Side-chain changes in a minibinder against an ISXO2-like transposase domain

The target is a bacterial ISXO2-like transposase domain-containing protein.

Target sequence: MTAGTIFEKTRTPLRVWLAAAWYLTNQKQGVSALGLQRVLGLGSYQTAWTMLHRLRRAMVRPGREQLKGLVEVDETYLAITDRRNPISPKGRKSSTSKVLVVMAVEMLDPKGFGRIRLRRIANDSAACVIPFVEEVIEPGAQVRTDGSAAYLTLKDLGFVHQRTVMLGSNVPAHVSMAGVHRVAALVQRWILGTHHGSVQPEHLDAYLDEFVFRFNRRTSNSRGMLFYRLLQQAVVTAPVTYRDVVKKA

Starting binder sequence: SAEEENLRELERDYRMLQEAYRITEREKREDGDPDKQAEYRGMLRTLSNSANAFREFIAEAKEKIRRARQ

Every structure and effect reported here comes from computational prediction, not measurement.

1. Problem: Where does the T46→S variant, on binder helix 2, land relative to the starting design? Solution: Far above it in predicted binding, so it becomes the baseline, the design on which changes are made. T46 rests against target T76 and hydrogen-bonds to the backbone of target Y77. Serine keeps that bond and settles against Y77 instead. Shedding a methyl group may let the helix seat better. Elsewhere, binder D13 trades its contact with target L192 for a salt bridge to target R189.

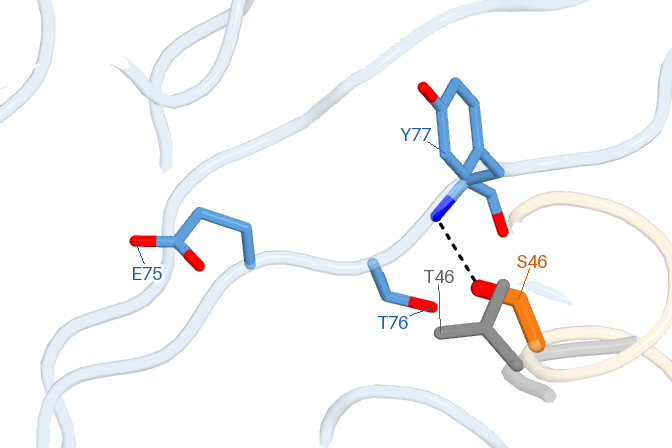
T46→S, with the old side chain in gray, the new one in orange, and target E75, T76 and Y77 in blue. Throughout, dashed lines are the polar contacts of just the one model drawn; the text counts only contacts that most of the models share.

2. Problem: True or false: compared with the baseline, L10→P on binder helix 1 alters binding very little. Solution: False; predicted binding deteriorates sharply. L10 lies against target R189, whereas the proline variant cannot be placed reliably on the target. Proline lacks the backbone NH needed for helical hydrogen bonding, so it may distort the helix as well as remove the leucine's contact.

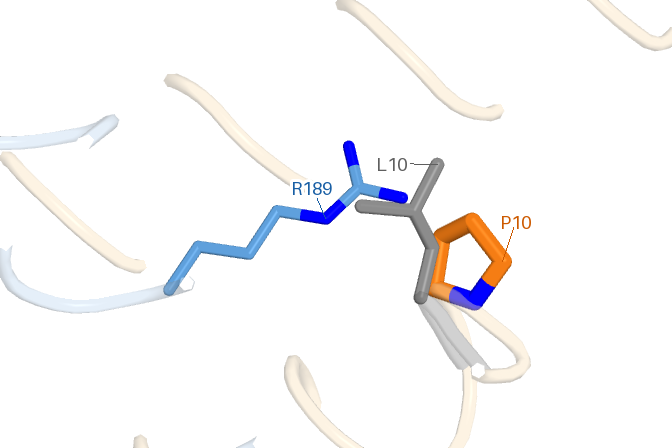
L10→P beside target R189.

3. Problem: Suppose S46→A is introduced into binder helix 2. What happens to binding? Solution: It is predicted to weaken. Alanine still touches target Y77 but has no hydroxyl to bond with its backbone. The binder shifts, and its N6 and D13 lose their polar links to target R189. Small size alone seems insufficient here, and the hydroxyl probably helps position the binder.

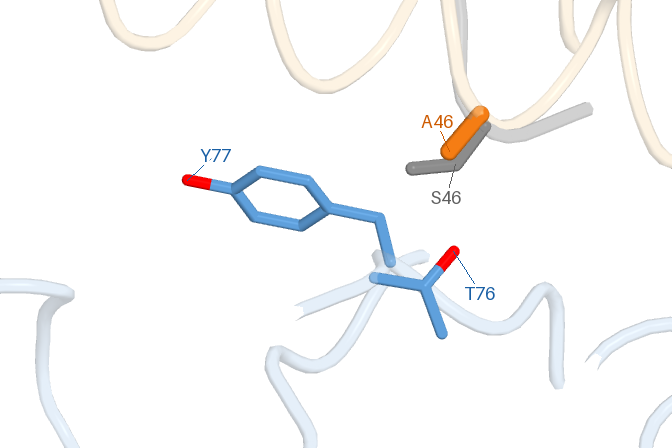
S46→A with target T76 and Y77.

4. Problem: Where does E27→A, on binder helix 1, land relative to the baseline? Solution: Below it in predicted binding. E27 only grazes target S94, S95 and T96, and alanine grazes just S94. The salt bridge from binder D13 to target R189 also disappears. Such light local contacts explain little, but E27 pairs with target K98 in the starting design, so its negative charge may matter.

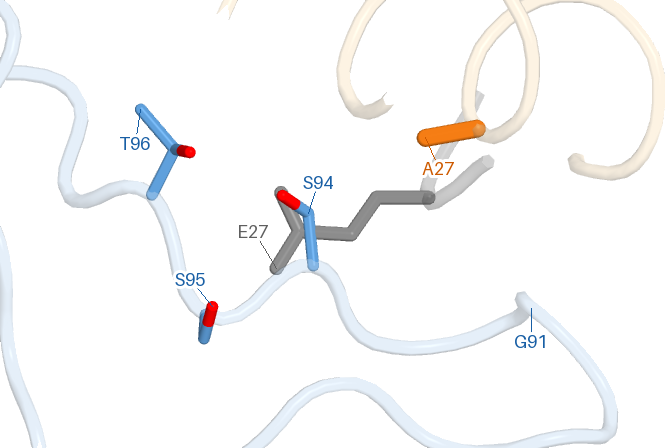
E27→A with target G91, S94, S95 and T96.

5. Problem: True or false: L10→R on binder helix 1 makes little difference to binding. Solution: False; modelled binding is far poorer. Leucine leans on target R189, while arginine finds no lasting partner. Binder N6 also loses its hydrogen bond to R189, and binder L17 leaves target L192. Leucine plausibly suits the hydrocarbon stem of R189, whereas a second positive charge would be repelled.

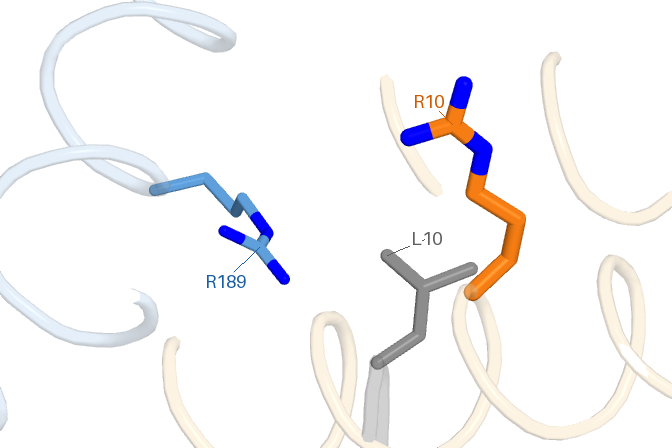
L10→R beside target R189.

6. Problem: Suppose binder helix 2 receives N49→V. What happens to binding? Solution: It is expected to weaken. N49 only brushes target H181, and valine makes fuller contact with it. However, the binder moves, separating its D13 from target R189, its I23 from target S95 and its F54 from target A185. The local gain apparently fails to repay those losses.

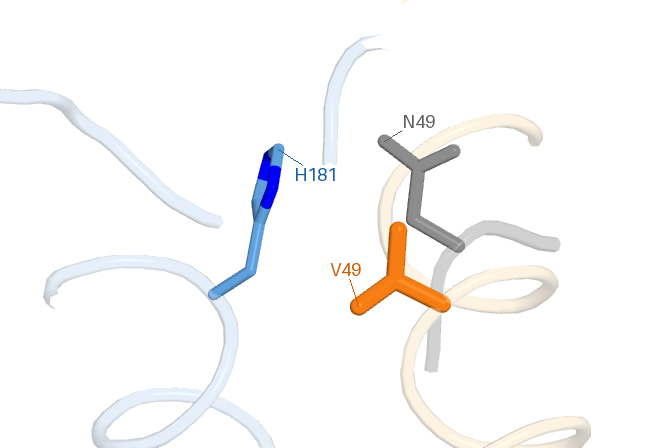
N49→V beside target H181.

7. Problem: Where does E27→P, on binder helix 1, stand against the baseline? Solution: Far below it in predicted binding. The glutamate's faint contacts with target S94, S95 and T96 give way to nothing persistent, and binder I23 parts from S95. Since alanine also removes the charge but costs less, the extra penalty probably reflects proline's strain on the helix.

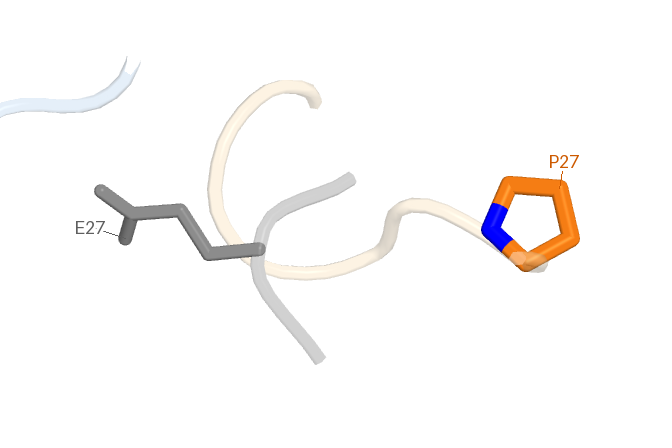
E27→P, with the old binder laid onto the new pose and no target residue near enough to draw.

8. Problem: True or false: E27→L on binder helix 1 leaves binding much as it is. Solution: False; predicted binding declines. Leucine does not maintain the glutamate's light touch on target S94, S95 and T96, and binder I23 again loses S95. Leucine is comfortable in helices, so the likelier trouble is a greasy side chain replacing a charged one beside a polar stretch of the target.

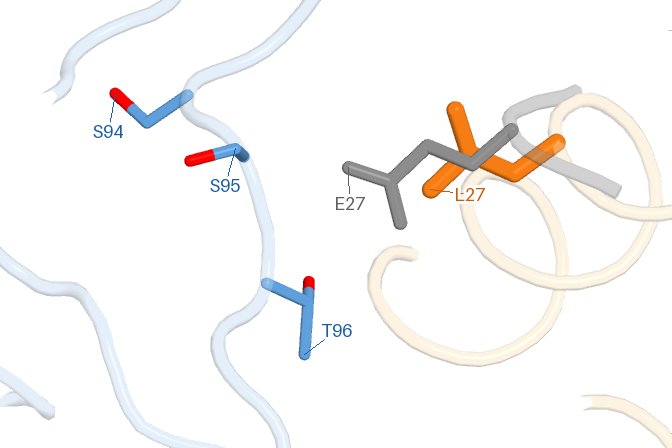
E27→L with target S94, S95 and T96.

9. Problem: Suppose E27→W is made on binder helix 1. How does binding respond? Solution: It is predicted to weaken greatly. Where glutamate merely skims the surface, tryptophan presses against target R92 and T96. Yet the binder is displaced, its I23 leaving target S95 and its F54 leaving target A185. The bulky ring may disturb the overall fit, compounding the loss of charge.

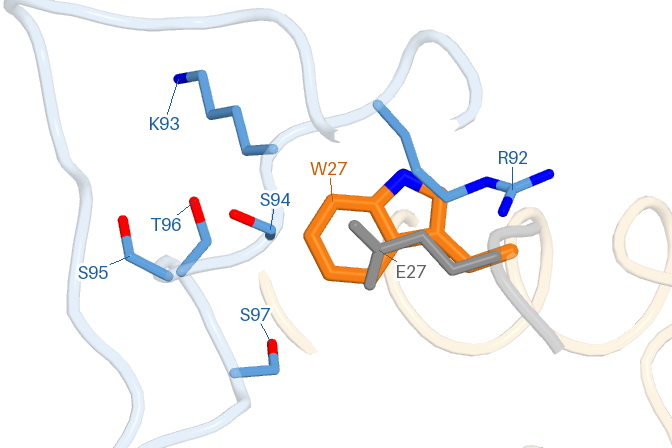
E27→W with target R92, K93, S94, S95, T96 and S97.

10. Problem: Where does S46→Q, on binder helix 2, land relative to the baseline? Solution: Far below it, by prediction. Serine nestles against target Y77 and bonds to its backbone. The glutamine variant yields no trustworthy arrangement, so its contacts cannot be read. Glutamine can also form hydrogen bonds, which suggests that its length is the obstacle so close to the target strand.

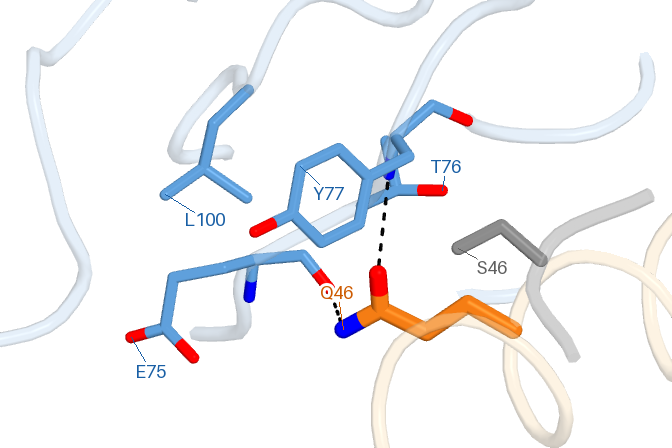
S46→Q with target E75, T76, Y77 and L100.

11. Problem: True or false: D13→A on binder helix 1 has very little effect on binding. Solution: False; computed binding deteriorates. D13 lies against target R189 and forms a salt bridge with it. Alanine touches target L192 instead, and the binder shifts, with its F54 and F57 losing target A185 and R182, respectively. An acidic group seems to suit this positively charged neighborhood better than a methyl group.

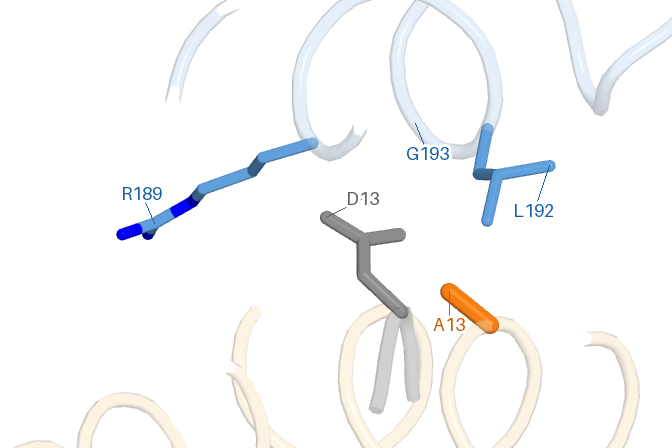
D13→A with target R189, L192 and G193.

12. Problem: Suppose D13→Y is introduced into binder helix 1. What happens to binding? Solution: A large drop is predicted. Tyrosine gives up the salt bridge to target R189, hydrogen-bonds to the backbone of target L192, and lies across L192 and G193. Meanwhile the binder moves and its L17 loses L192. The ring may crowd out existing packing, which would explain why it costs more than alanine.

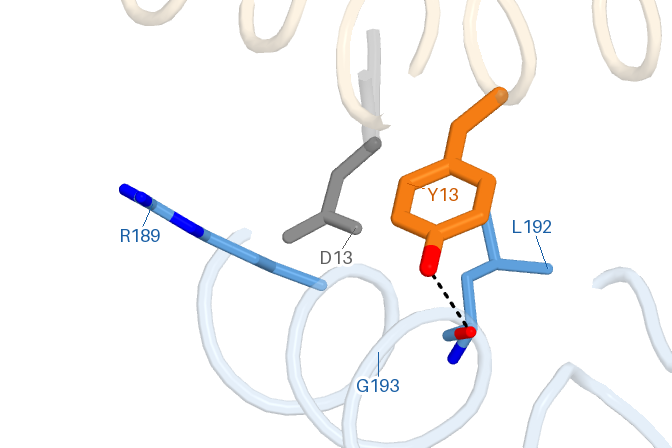
D13→Y with target R189, L192 and G193.

13. Problem: Where does I23→E, on binder helix 1, stand against the baseline? Solution: Above it in predicted binding, and E23 joins S46 in the new baseline. Isoleucine rests on target S94 and S95, while glutamate hydrogen-bonds to target S95 and T96. A carboxylate probably suits this hydroxyl-rich stretch better. The binder resettles, bringing its A20 onto T96 and its L47 onto target K98. Binder D13 exchanges its salt bridge with target R189 for contact with target L192, so that bridge appears dispensable.

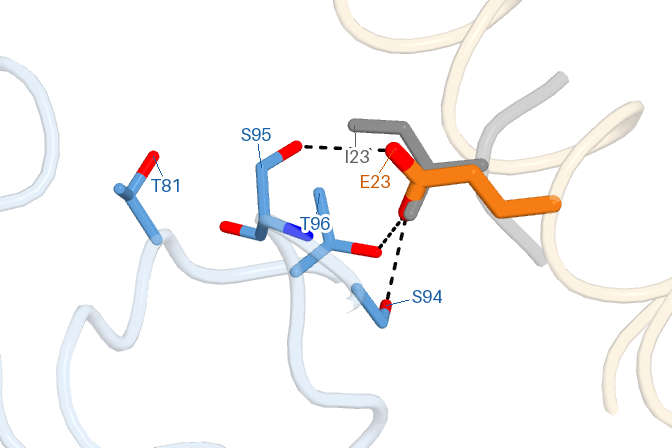
I23→E with target T81, S94, S95 and T96.

14. Problem: True or false: compared with the baseline, S46→M on binder helix 2 hardly alters binding. Solution: False; predicted binding falls steeply. Serine now hydrogen-bonds to target T76 as well as the backbone of target Y77. With methionine, no dependable bound structure emerges. It is longer and lacks the hydroxyl, so it likely combines the drawbacks of glutamine and alanine.

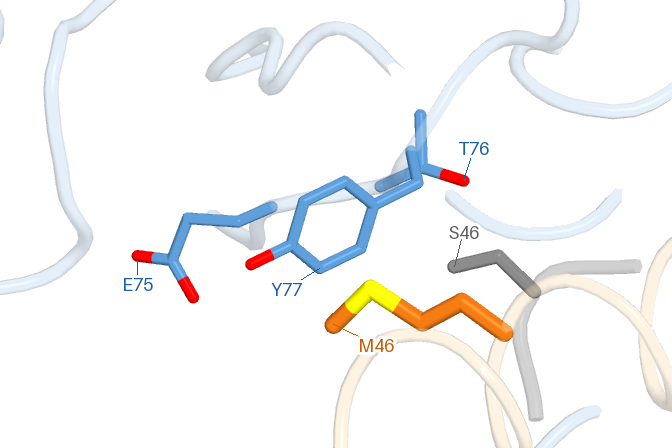
S46→M with target E75, T76 and Y77.

15. Problem: Suppose binder helix 1 receives R26→I. How does binding respond? Solution: Little change is predicted, and the baseline keeps R26. Arginine has no consistent contact with the target, and isoleucine only just reaches target R92. The position seems too peripheral for this swap of charge and shape to matter.

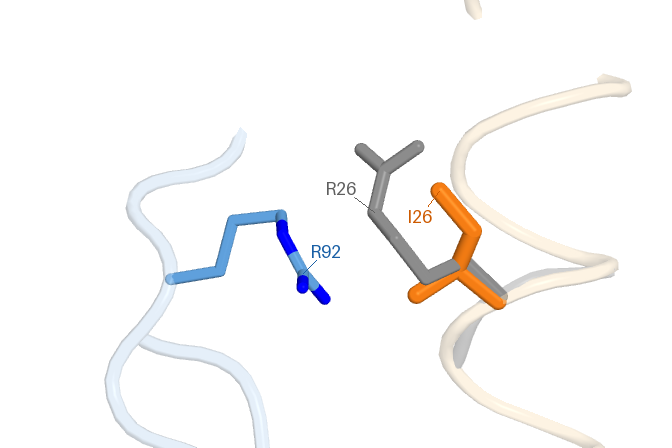
R26→I beside target R92.

16. Problem: Where does T24→M, on binder helix 1, land relative to the baseline? Solution: Far below it in modelled binding. Threonine hydrogen-bonds to target K98, while methionine simply lies against it. The binder shifts, its L47 losing K98 and its F57 losing target R189, although its D13 regains the salt bridge to R189. A compact hydroxyl probably serves the lysine better than a long nonpolar chain does.

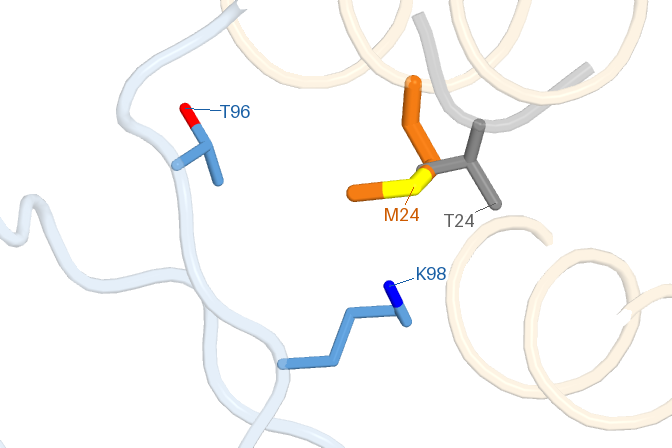
T24→M with target T96 and K98.

17. Problem: True or false: F57→K on binder helix 2 makes little difference to binding. Solution: False; predicted binding deteriorates severely. F57 covers A185, L186 and R189 on a target helix, whereas the lysine variant's placement is too uncertain to interpret. The likely cause is the loss of a broad hydrophobic ring, together with a new positive charge near target R182 and R189.

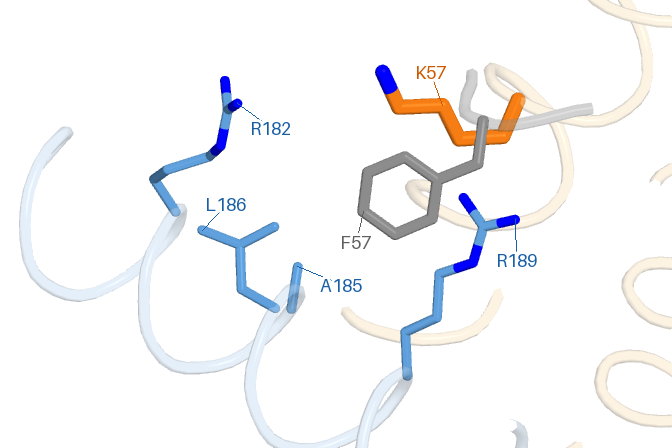
F57→K with target R182, A185, L186 and R189.

The best design overall carries T46→S and I23→E, and its predicted binding is far better than that of the start, with a confidently modelled interface.

Final binder sequence: SAEEENLRELERDYRMLQEAYRETEREKREDGDPDKQAEYRGMLRSLSNSANAFREFIAEAKEKIRRARQ

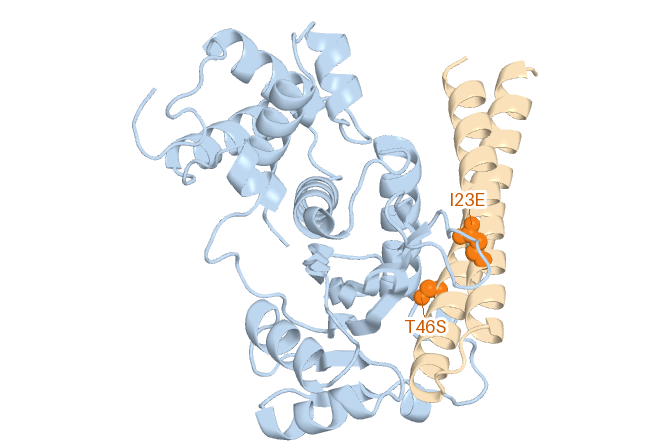
The whole final complex, with the target in pale blue, the binder in pale orange, and the changed side chains E23 and S46 as orange spheres.

Along the target helix from H181 to G193, the predictions favor mostly hydrophobic partners: binder L10 and F57 against target R189, with F57 also covering target A185 and L186. Binder M16, L17 and F54 extend this patch, though no variant tests them. Nearby, aspartate is preferred to alanine or tyrosine at binder position 13, and asparagine to valine at 49.

On the target's strands and the adjoining loop, the predictions favor well-sized polar groups. Binder position 46 does best with serine, which is small and bonds to target T76 and the Y77 backbone. Binder E23 supplies hydrogen bonds to target S95 and T96, while binder T24 and E27 offer target K98 a hydroxyl and a negative charge.

The predictions disfavor proline at binder positions 10 and 27, positive charge at 10 and 57, side chains larger than serine at 46, and nonpolar replacements at 24 and 27. They also weigh against adding local contact at the expense of the binder's overall fit, as binder Y13, W27 and V49 appear to do.